Q: The target is a protein tyrosine phosphatase from Bdelloidea, with this sequence: MNDISVETHESIDAARIAYLKDQMDVEDEELIYLNRILKLQYKRRELILNRNTPSVIIDNFLYQSDINDARNMNLLNKLGIRHIINTCNISLPKLITEKFNVLWINVVDDSNKNIAQYFYKTNDFLSSCKEKNEKVLVHCQMGISRSSSIILAYLIKYHHDSLFDAYDNLLNRHLFAAPNYRFFIQLIRYEKELHQIRTT

The starting minibinder is: METKQQKLAKEIIKQMKEGIKKAKETGEVTSEFVLDFLERMNLLDLMKDNVGIDEKELEDLMKEFEEAVKKAN

Structure prediction before any mutation:
């Protein structure tokens, strides 16, 4: 039995595949991997999202949030945050940028933006903070796509063997994490690049 | 005459608006709501030139989504 909702979902899946292949030159292997990764989201679809507090991604080091937490001086001080990666297209208030070490990556969460060009820079920044044993907040407007992509790039370089495992672990800490499909393809390609460097 | 792709885009937008309305009424934001909305927004952005979607309409949808998510938190 068909209903409108079922037919629409199937049409969305077909269109997504066609447009991704056309616009990003997605290989079949990449699409298979993306679909496997997206099942991690699917198995969690019924859960209620947690309250908007900074999520602890790595204990005593890495936090993720929306822009409201990043503007909250008292909260940042309470958590002991020293560093901030801002992935919004809007800068943080002067009061924040004067007190905290802010790396501003002006990435718009439109499907055509290349976030991967920043992975080297943000990974160096995060690694430096980790070496100093200093806490860092990564945020975007909503704490969903851009901040998750930056965090995943760090996790696959330093903490997990694969994007699949990194995303599974991220979802346990920040259920709100959902890079857009273009960012996921960029992360898949970044993972492949990292594996090639390790094997050559 | 409306194409198959134009009909799909209209139905997607309708369902996104219905989802936002329900999220605002219940005050609950599920992972399913967020993921469905973002999947649909992503697809509409990919389709927009082919079906003639107004950029302002997509911007307005995103703003309404952001409001619904912020209210629930």
């Amino acid at each position: 039995m068909n209903d409108i909702s079922v037919e629409t979902h199937e049409s969305i899946d077909a269109a997504r595949i066609a447009y991704l292949k056309d616009q990003m030159d997605v290989e079949d292997e990449e699409l298979i991997y993306l679909n496997r990764i997206l099942k991690l989201q699917y198995k969690r679809r019924e859960l209620i999202l947690n309250r908007n507090t900074p999520s602890v991604i790595i204990d005593n080091f890495l936090y993720q949030s929306d822009i409201n937490d990043a503007r909250n001086m008292n909260l940042l001080n309470k958590l002991g945050i020293r560093h901030i990666i801002n992935t919004c297209n809007i800068s943080l208030p002067k009061l924040i940028t004067e007190k905290f070490n802010v790396l501003w990556i002006n990435v718009v969460d439109d499907s055509n933006k290349n976030i991967a060009q920043y992975f080297y820079k943000t990974n160096d920044f995060l690694s430096s903070c980790k070496e100093k044993n200093e806490k860092v907040l990564v945020h975007c407007q909503m704490g969903i796509s851009r901040s998750s992509s930056i965090i995943l790039a760090y996790l696959i370089k330093y903490h997990h063997d694969s994007l699949f495992d990194a995303y599974d672990n991220l979802l346990n800490r920040h259920l709100f994490a959902a890079p857009n499909y273009r960012f996921f393809i960029q992360l898949i390609r970044y993972e492949k690049e990292l594996h090639q460097i390790r094997t050559t | 005459m409306e194409t198959k792709q134009q009909k799909l885009a209209k139905e997607i937008i309708k369902q996104m608006k219905e989802g936002i309305k329900k999220a605002k009424e219940t005050g609950e934001v599920t992972s399913e709501f967020v993921l469905d909305f973002l999947e649909r927004m992503n697809l509409l952005d990919l389709m927009k030139d082919n079906v003639g979607i107004d950029e302002k309409e997509l911007e307005d949808l995103m703003k309404e989504f952001e409001e619904a998510v912020k209210k629930a938190n």

A: Every structure and binding outcome here is a computed prediction, with no measurement behind it.

Q: Do E32K and L46Q together do anything to binding?

A: Yes, they greatly weaken predicted binding. In the baseline, here the starting design, Glu32 on helix 2 forms a backbone hydrogen bond with target Arg45. Binder Leu46 rests against target Tyr19 and Arg182, its backbone hydrogen-bonding to Gln23. The mutant has no reliable placement, and neither swap can be blamed individually.

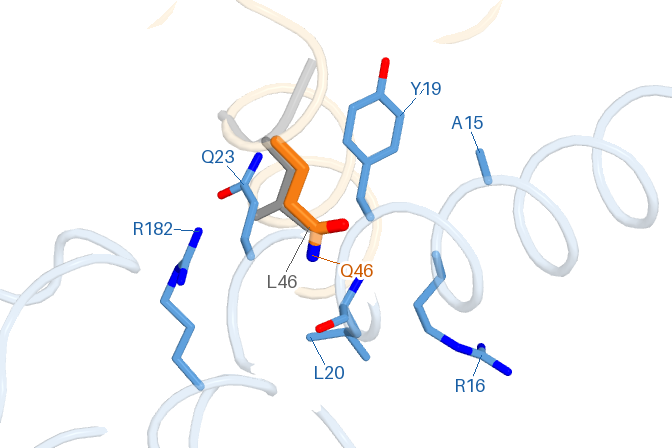
L46Q is overlaid on the earlier pose, with the old side chain gray, the new one orange, and target residues including Tyr19, Gln23 and Arg182 blue. In every panel, a dashed line is a polar contact in that particular model; some don't hold up in repeat predictions, and the text doesn't count them.

Q: Does L46F improve the fit with the target?

A: No, modelled binding worsens sharply. The binder again finds no dependable pose, leaving no new contacts to interpret. Phenylalanine is hydrophobic like leucine, so the site beside target Tyr19 probably cares about size and shape too.

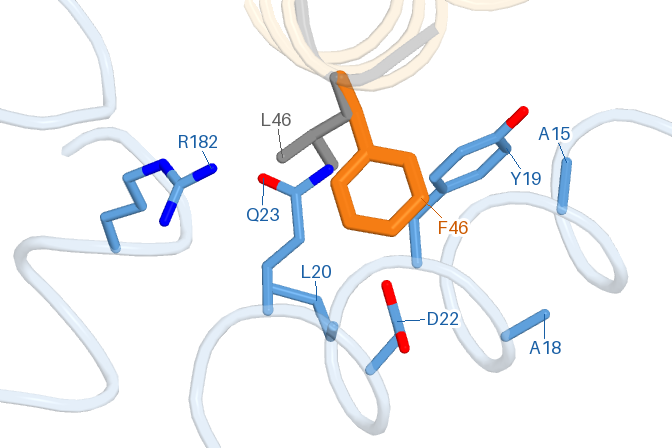
L46F is overlaid on the earlier pose beside target Tyr19, Leu20 and Arg182.

Q: With V69A, does the binder hold on any differently?

A: Yes, it is predicted to lose much of its hold. Val69 on helix 3 touches target Met142 and Phe176, whereas the mutant cannot be placed with confidence. Alanine may be too small to cover that hydrophobic patch.

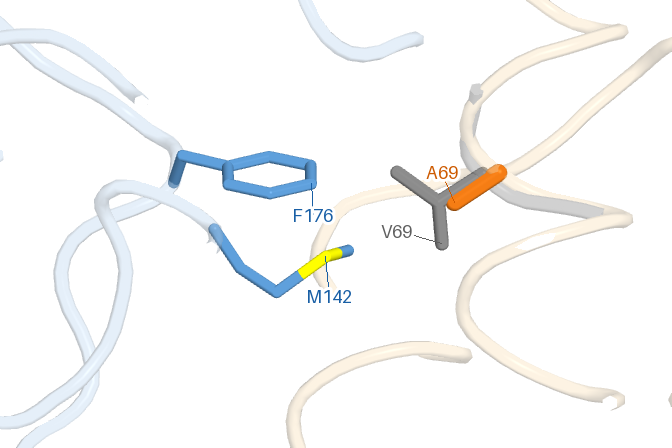
V69A is overlaid on the earlier pose beside target Met142 and Phe176.

Q: Does L35F improve binding, or is it a liability?

A: It improves predicted binding and joins the baseline. Leu35 on helix 2 lies against target Gln41 and Arg45, while phenylalanine keeps Gln41 and reaches Ala178 instead of Arg45. The broad, flat ring plausibly fills space beside that small target residue.

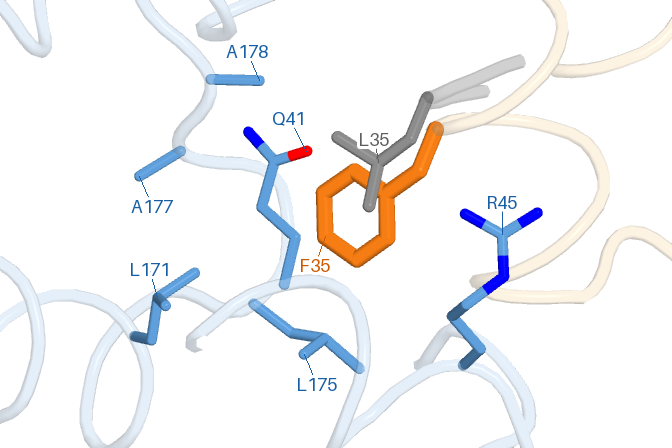
L35F is shown with target Gln41, Arg45 and Ala178.

Q: Is binding better after E66M and V69P, or not?

A: No, it is predicted to be far worse, and the pose changes. Binder Glu66 and Val69 both meet target Met142 in the baseline. In the mutant, Met66 sits against target Ala15, Ala18 and Tyr19, and Pro69 has no lasting contact. Proline lacks the backbone hydrogen that a helix uses, so it may distort helix 3, though the swaps' effects are not separated.

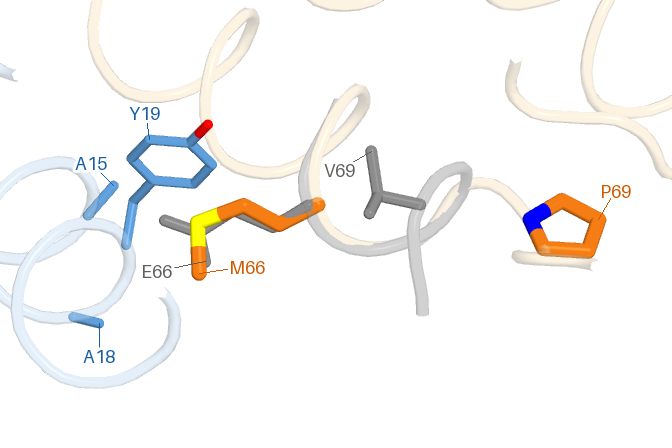
E66M and V69P are shown with target Ala15, Ala18 and Tyr19, the old binder overlaid on the new pose.

Q: Would a mutant with F35I and K70E bind better or worse than the baseline?

A: Much worse, by prediction. Binder Ile35 keeps target Gln41 but trades Ala178 for Tyr42. Binder Lys70 only grazes target Arg51, whereas Glu70 forms a salt bridge with it. Binder Leu46 and Val69 gain contacts, but Glu32 loses its backbone bond to target Arg45. Losing the ring and that bond may outweigh the gains.

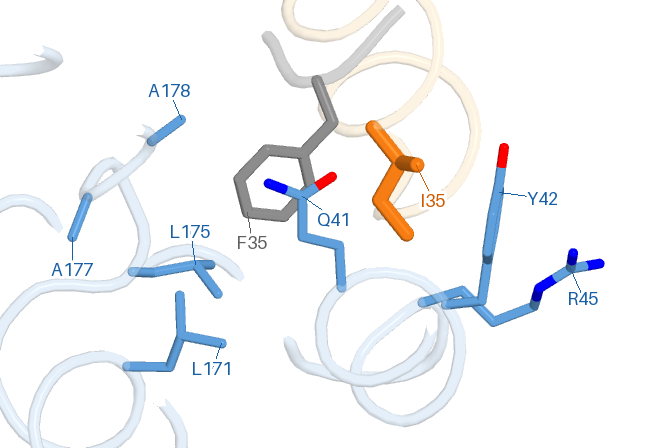
F35I is shown with target Gln41, Tyr42 and Ala178.

Q: Does M47F do anything to binding at all?

A: Yes, it weakens computed binding severely. Met47 on helix 2 leans on target Tyr19, but the ring meets Ala15 instead. Binder Leu46 loses its backbone bond to target Gln23, although binder Gln15 gains a hydrogen bond to target Thr8. A long, flexible side chain seems better able to reach the tyrosine.

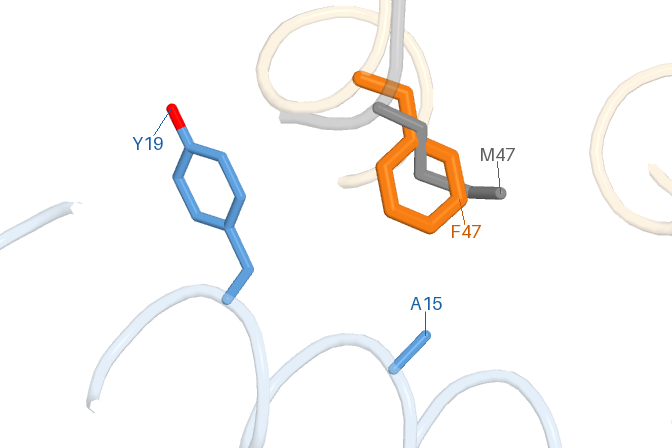
M47F is shown with target Ala15 and Tyr19.

Q: Do F65W and E66F improve complementarity at the interface?

A: Yes, predicted binding improves, and both swaps enter the baseline. The original helix 3 residues each touch target Met142. Now Trp65 meets target Ile144, and Phe66 covers both Met142 and Ile144. Elsewhere, binder Phe35, Leu46 and Met62 pick up target Leu175, Arg182 and Met142, respectively. Adding aromatic surface and removing a charge probably suits this greasy patch, but the credit belongs to the pair.

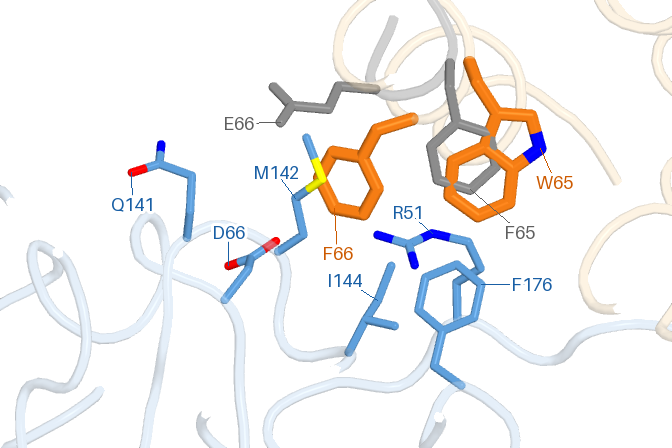
F65W and E66F are shown with target Arg51, Met142, Ile144 and Phe176.

Q: If we swap in S31L and E32K, does the binder's hold change?

A: Yes, it is expected to hold on better, and this becomes the baseline. Ser31 on helix 2 touches target Arg45 and hydrogen-bonds to Leu47. Leucine gives up the side-chain hydrogen bond, keeps the backbone one, and nestles among target Arg44, Arg45, Leu47, Leu49 and Leu175. Binder Lys32 preserves the backbone bond to target Arg45, despite bringing like charges close.

Binder Phe35 also shifts from target Leu175 to Phe176, which binder Val34 and Val69 stop touching. The leucine's wider packing is a plausible source of the gain, though no mutant isolates it.

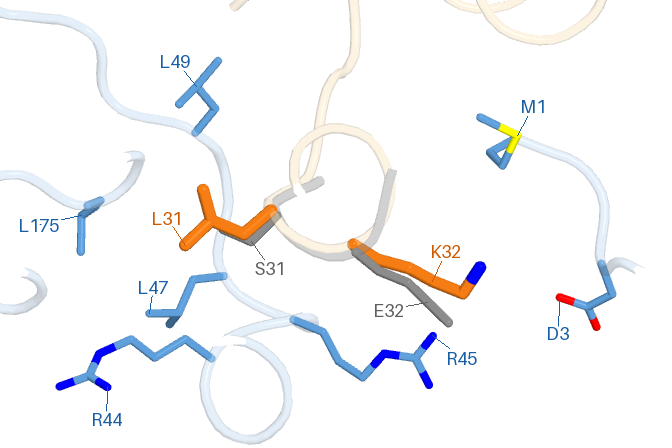
S31L and E32K are shown with target Arg44, Arg45, Leu47, Leu49 and Leu175.

Q: Are L46V and F66M an improvement or a liability?

A: They are a serious predicted liability. Binder Leu46 spans target Tyr19, Leu20 and Arg182 and bonds to Gln23, but valine retains only Tyr19. Binder Met66 keeps target Met142 while losing the ring's contact with Arg51. Binder Gln5 and Asn50 also let go of target Tyr19, and binder Asp45 loses its salt bridge to target Arg182. Either smaller side chain could leave the interface underfilled.

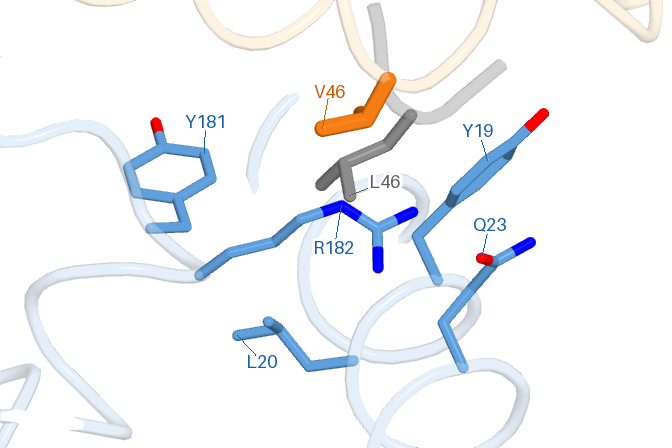
L46V is shown with target Tyr19, Leu20, Gln23 and Arg182.

Q: Is binding better after R40F and M47V?

A: No, modelled binding is far worse. On helix 2, Phe40 keeps arginine's contact with target Ile12 and adds Ile4. Binder Val47 makes no steady contact, so target Tyr19 loses the methionine, along with binder Asn50. Uncovering that tyrosine is a likely cause, as with M47F, but R40F may contribute.

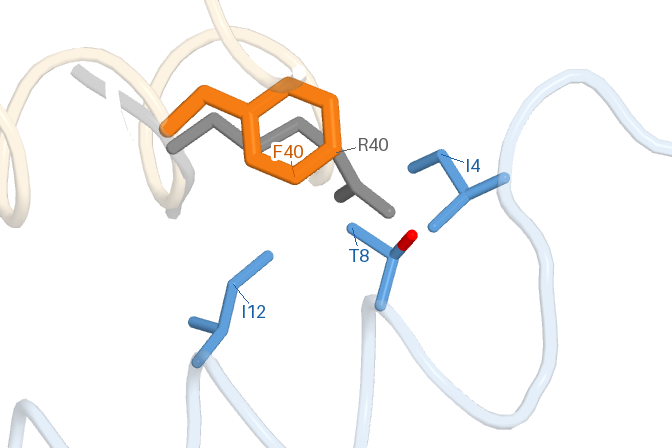
R40F is shown with target Ile4, Thr8 and Ile12.

Q: Would R40H with N50Y bind better or worse than the baseline?

A: Neither: the prediction is about the same, and the baseline stays. Binder His40 only brushes target Ile12, where arginine sits snugly. Binder Tyr50 keeps asparagine's contact with target Tyr19 and adds a hydrogen bond to Asp22. The loss and gain may cancel, or both may matter little.

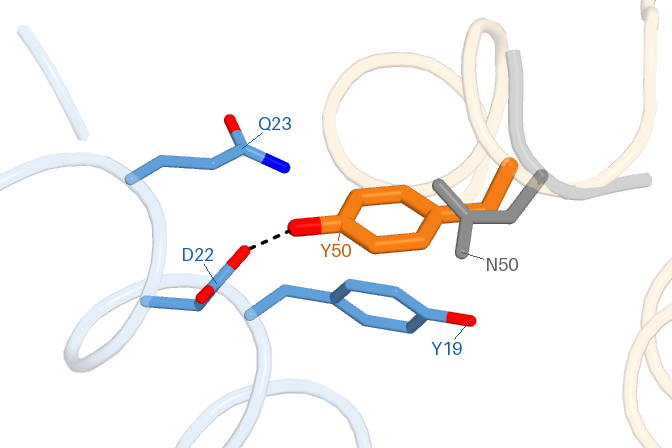
N50Y is shown with target Tyr19, Asp22 and Gln23.

Q: Does F35L do anything to binding?

A: Yes, it weakens predicted binding. Binder Phe35 touches target Gln41, Phe176 and Ala178, while leucine meets Gln41, Tyr42 and Arg45. Binder Val34 and Val69 regain target Phe176, but binder Leu31 loses its packing against target Leu47 and Leu49. This reversal supports the ring's value even with new neighbours.

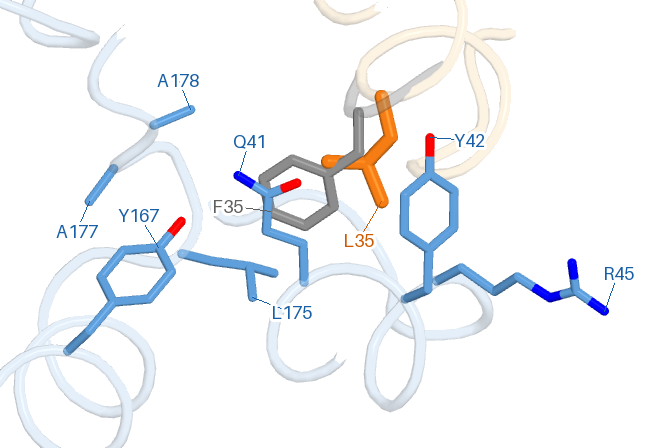
F35L is shown with target Gln41, Tyr42, Arg45 and Ala178.

Q: Does Q15N improve the fit at the interface?

A: No, computed binding is essentially unchanged, and the swap is not kept. Gln15 on helix 1 has no persistent contact in this baseline. Asparagine hydrogen-bonds to target Glu7, and binder Glu11 and Ile12 gain contacts nearby. These additions do not explain the flat result.

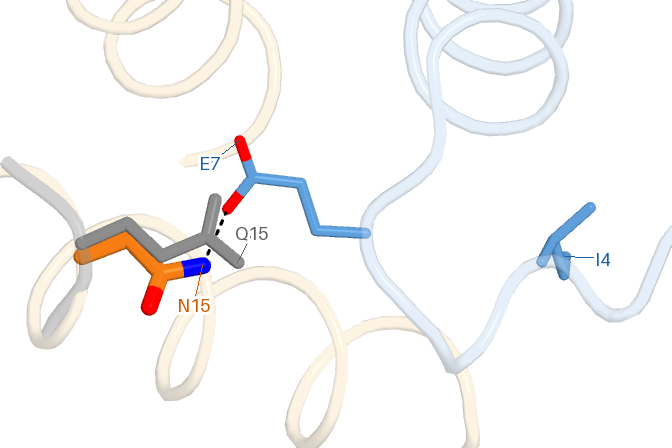
Q15N is shown with target Ile4 and Glu7.

Q: With L46F in the current baseline, does the binder hold on any differently?

A: Yes, its predicted hold is far weaker. The ring keeps leucine's contacts with target Tyr19, Leu20 and Arg182 and also presses against Gln23 and Met24. However, the backbone bond to target Gln23 disappears, as does the salt bridge from binder Asp45 to target Arg182. The extra bulk may push these polar partners out of alignment.

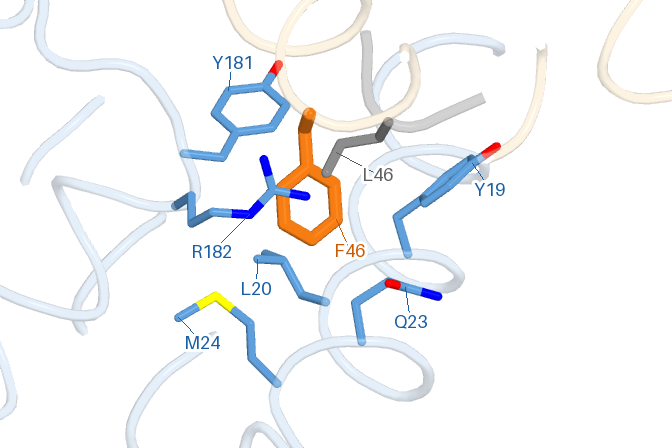
L46F is shown with target Tyr19, Leu20, Gln23, Met24 and Arg182.

Q: Which design comes out best overall?

A: The one carrying S31L, E32K, L35F, F65W and E66F. It is predicted to bind far better than the start, with a confidently modelled interface. Its sequence is: METKQQKLAKEIIKQMKEGIKKAKETGEVTLKFVFDFLERMNLLDLMKDNVGIDEKELEDLMKEWFEAVKKAN

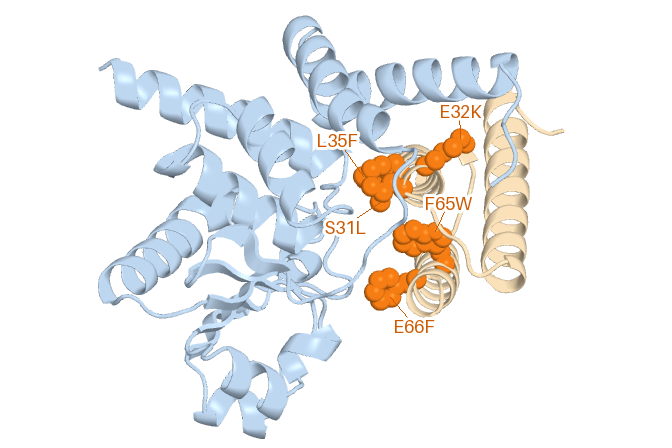
The whole final complex shows the target in pale blue and the binder in pale orange, with side chains that differ from the start as orange spheres.

Q: What does this target want from a binder?

A: The predictions favor well-fitted hydrophobic side chains along helix 2. Binder Phe35 suits target Phe176 and Ala178, while binder Leu46 and Met47 suit the surface around target Tyr19. Binder Leu31, introduced with Lys32, fits beside target Leu47 and Leu49. On helix 3, the aromatic pair Trp65 and Phe66 is favored over target Ile144 and Met142.

They also favor keeping the backbone hydrogen bonds to target Gln23, Arg45 and Leu47, and the salt bridge from binder Asp45 to target Arg182. On the binder, they argue against phenylalanine at 46 or 47, leucine at 35 and alanine at 69. Isoleucine at 35, glutamine or valine at 46, valine at 47 and proline at 69 also look unfavorable, though that evidence comes only from paired swaps.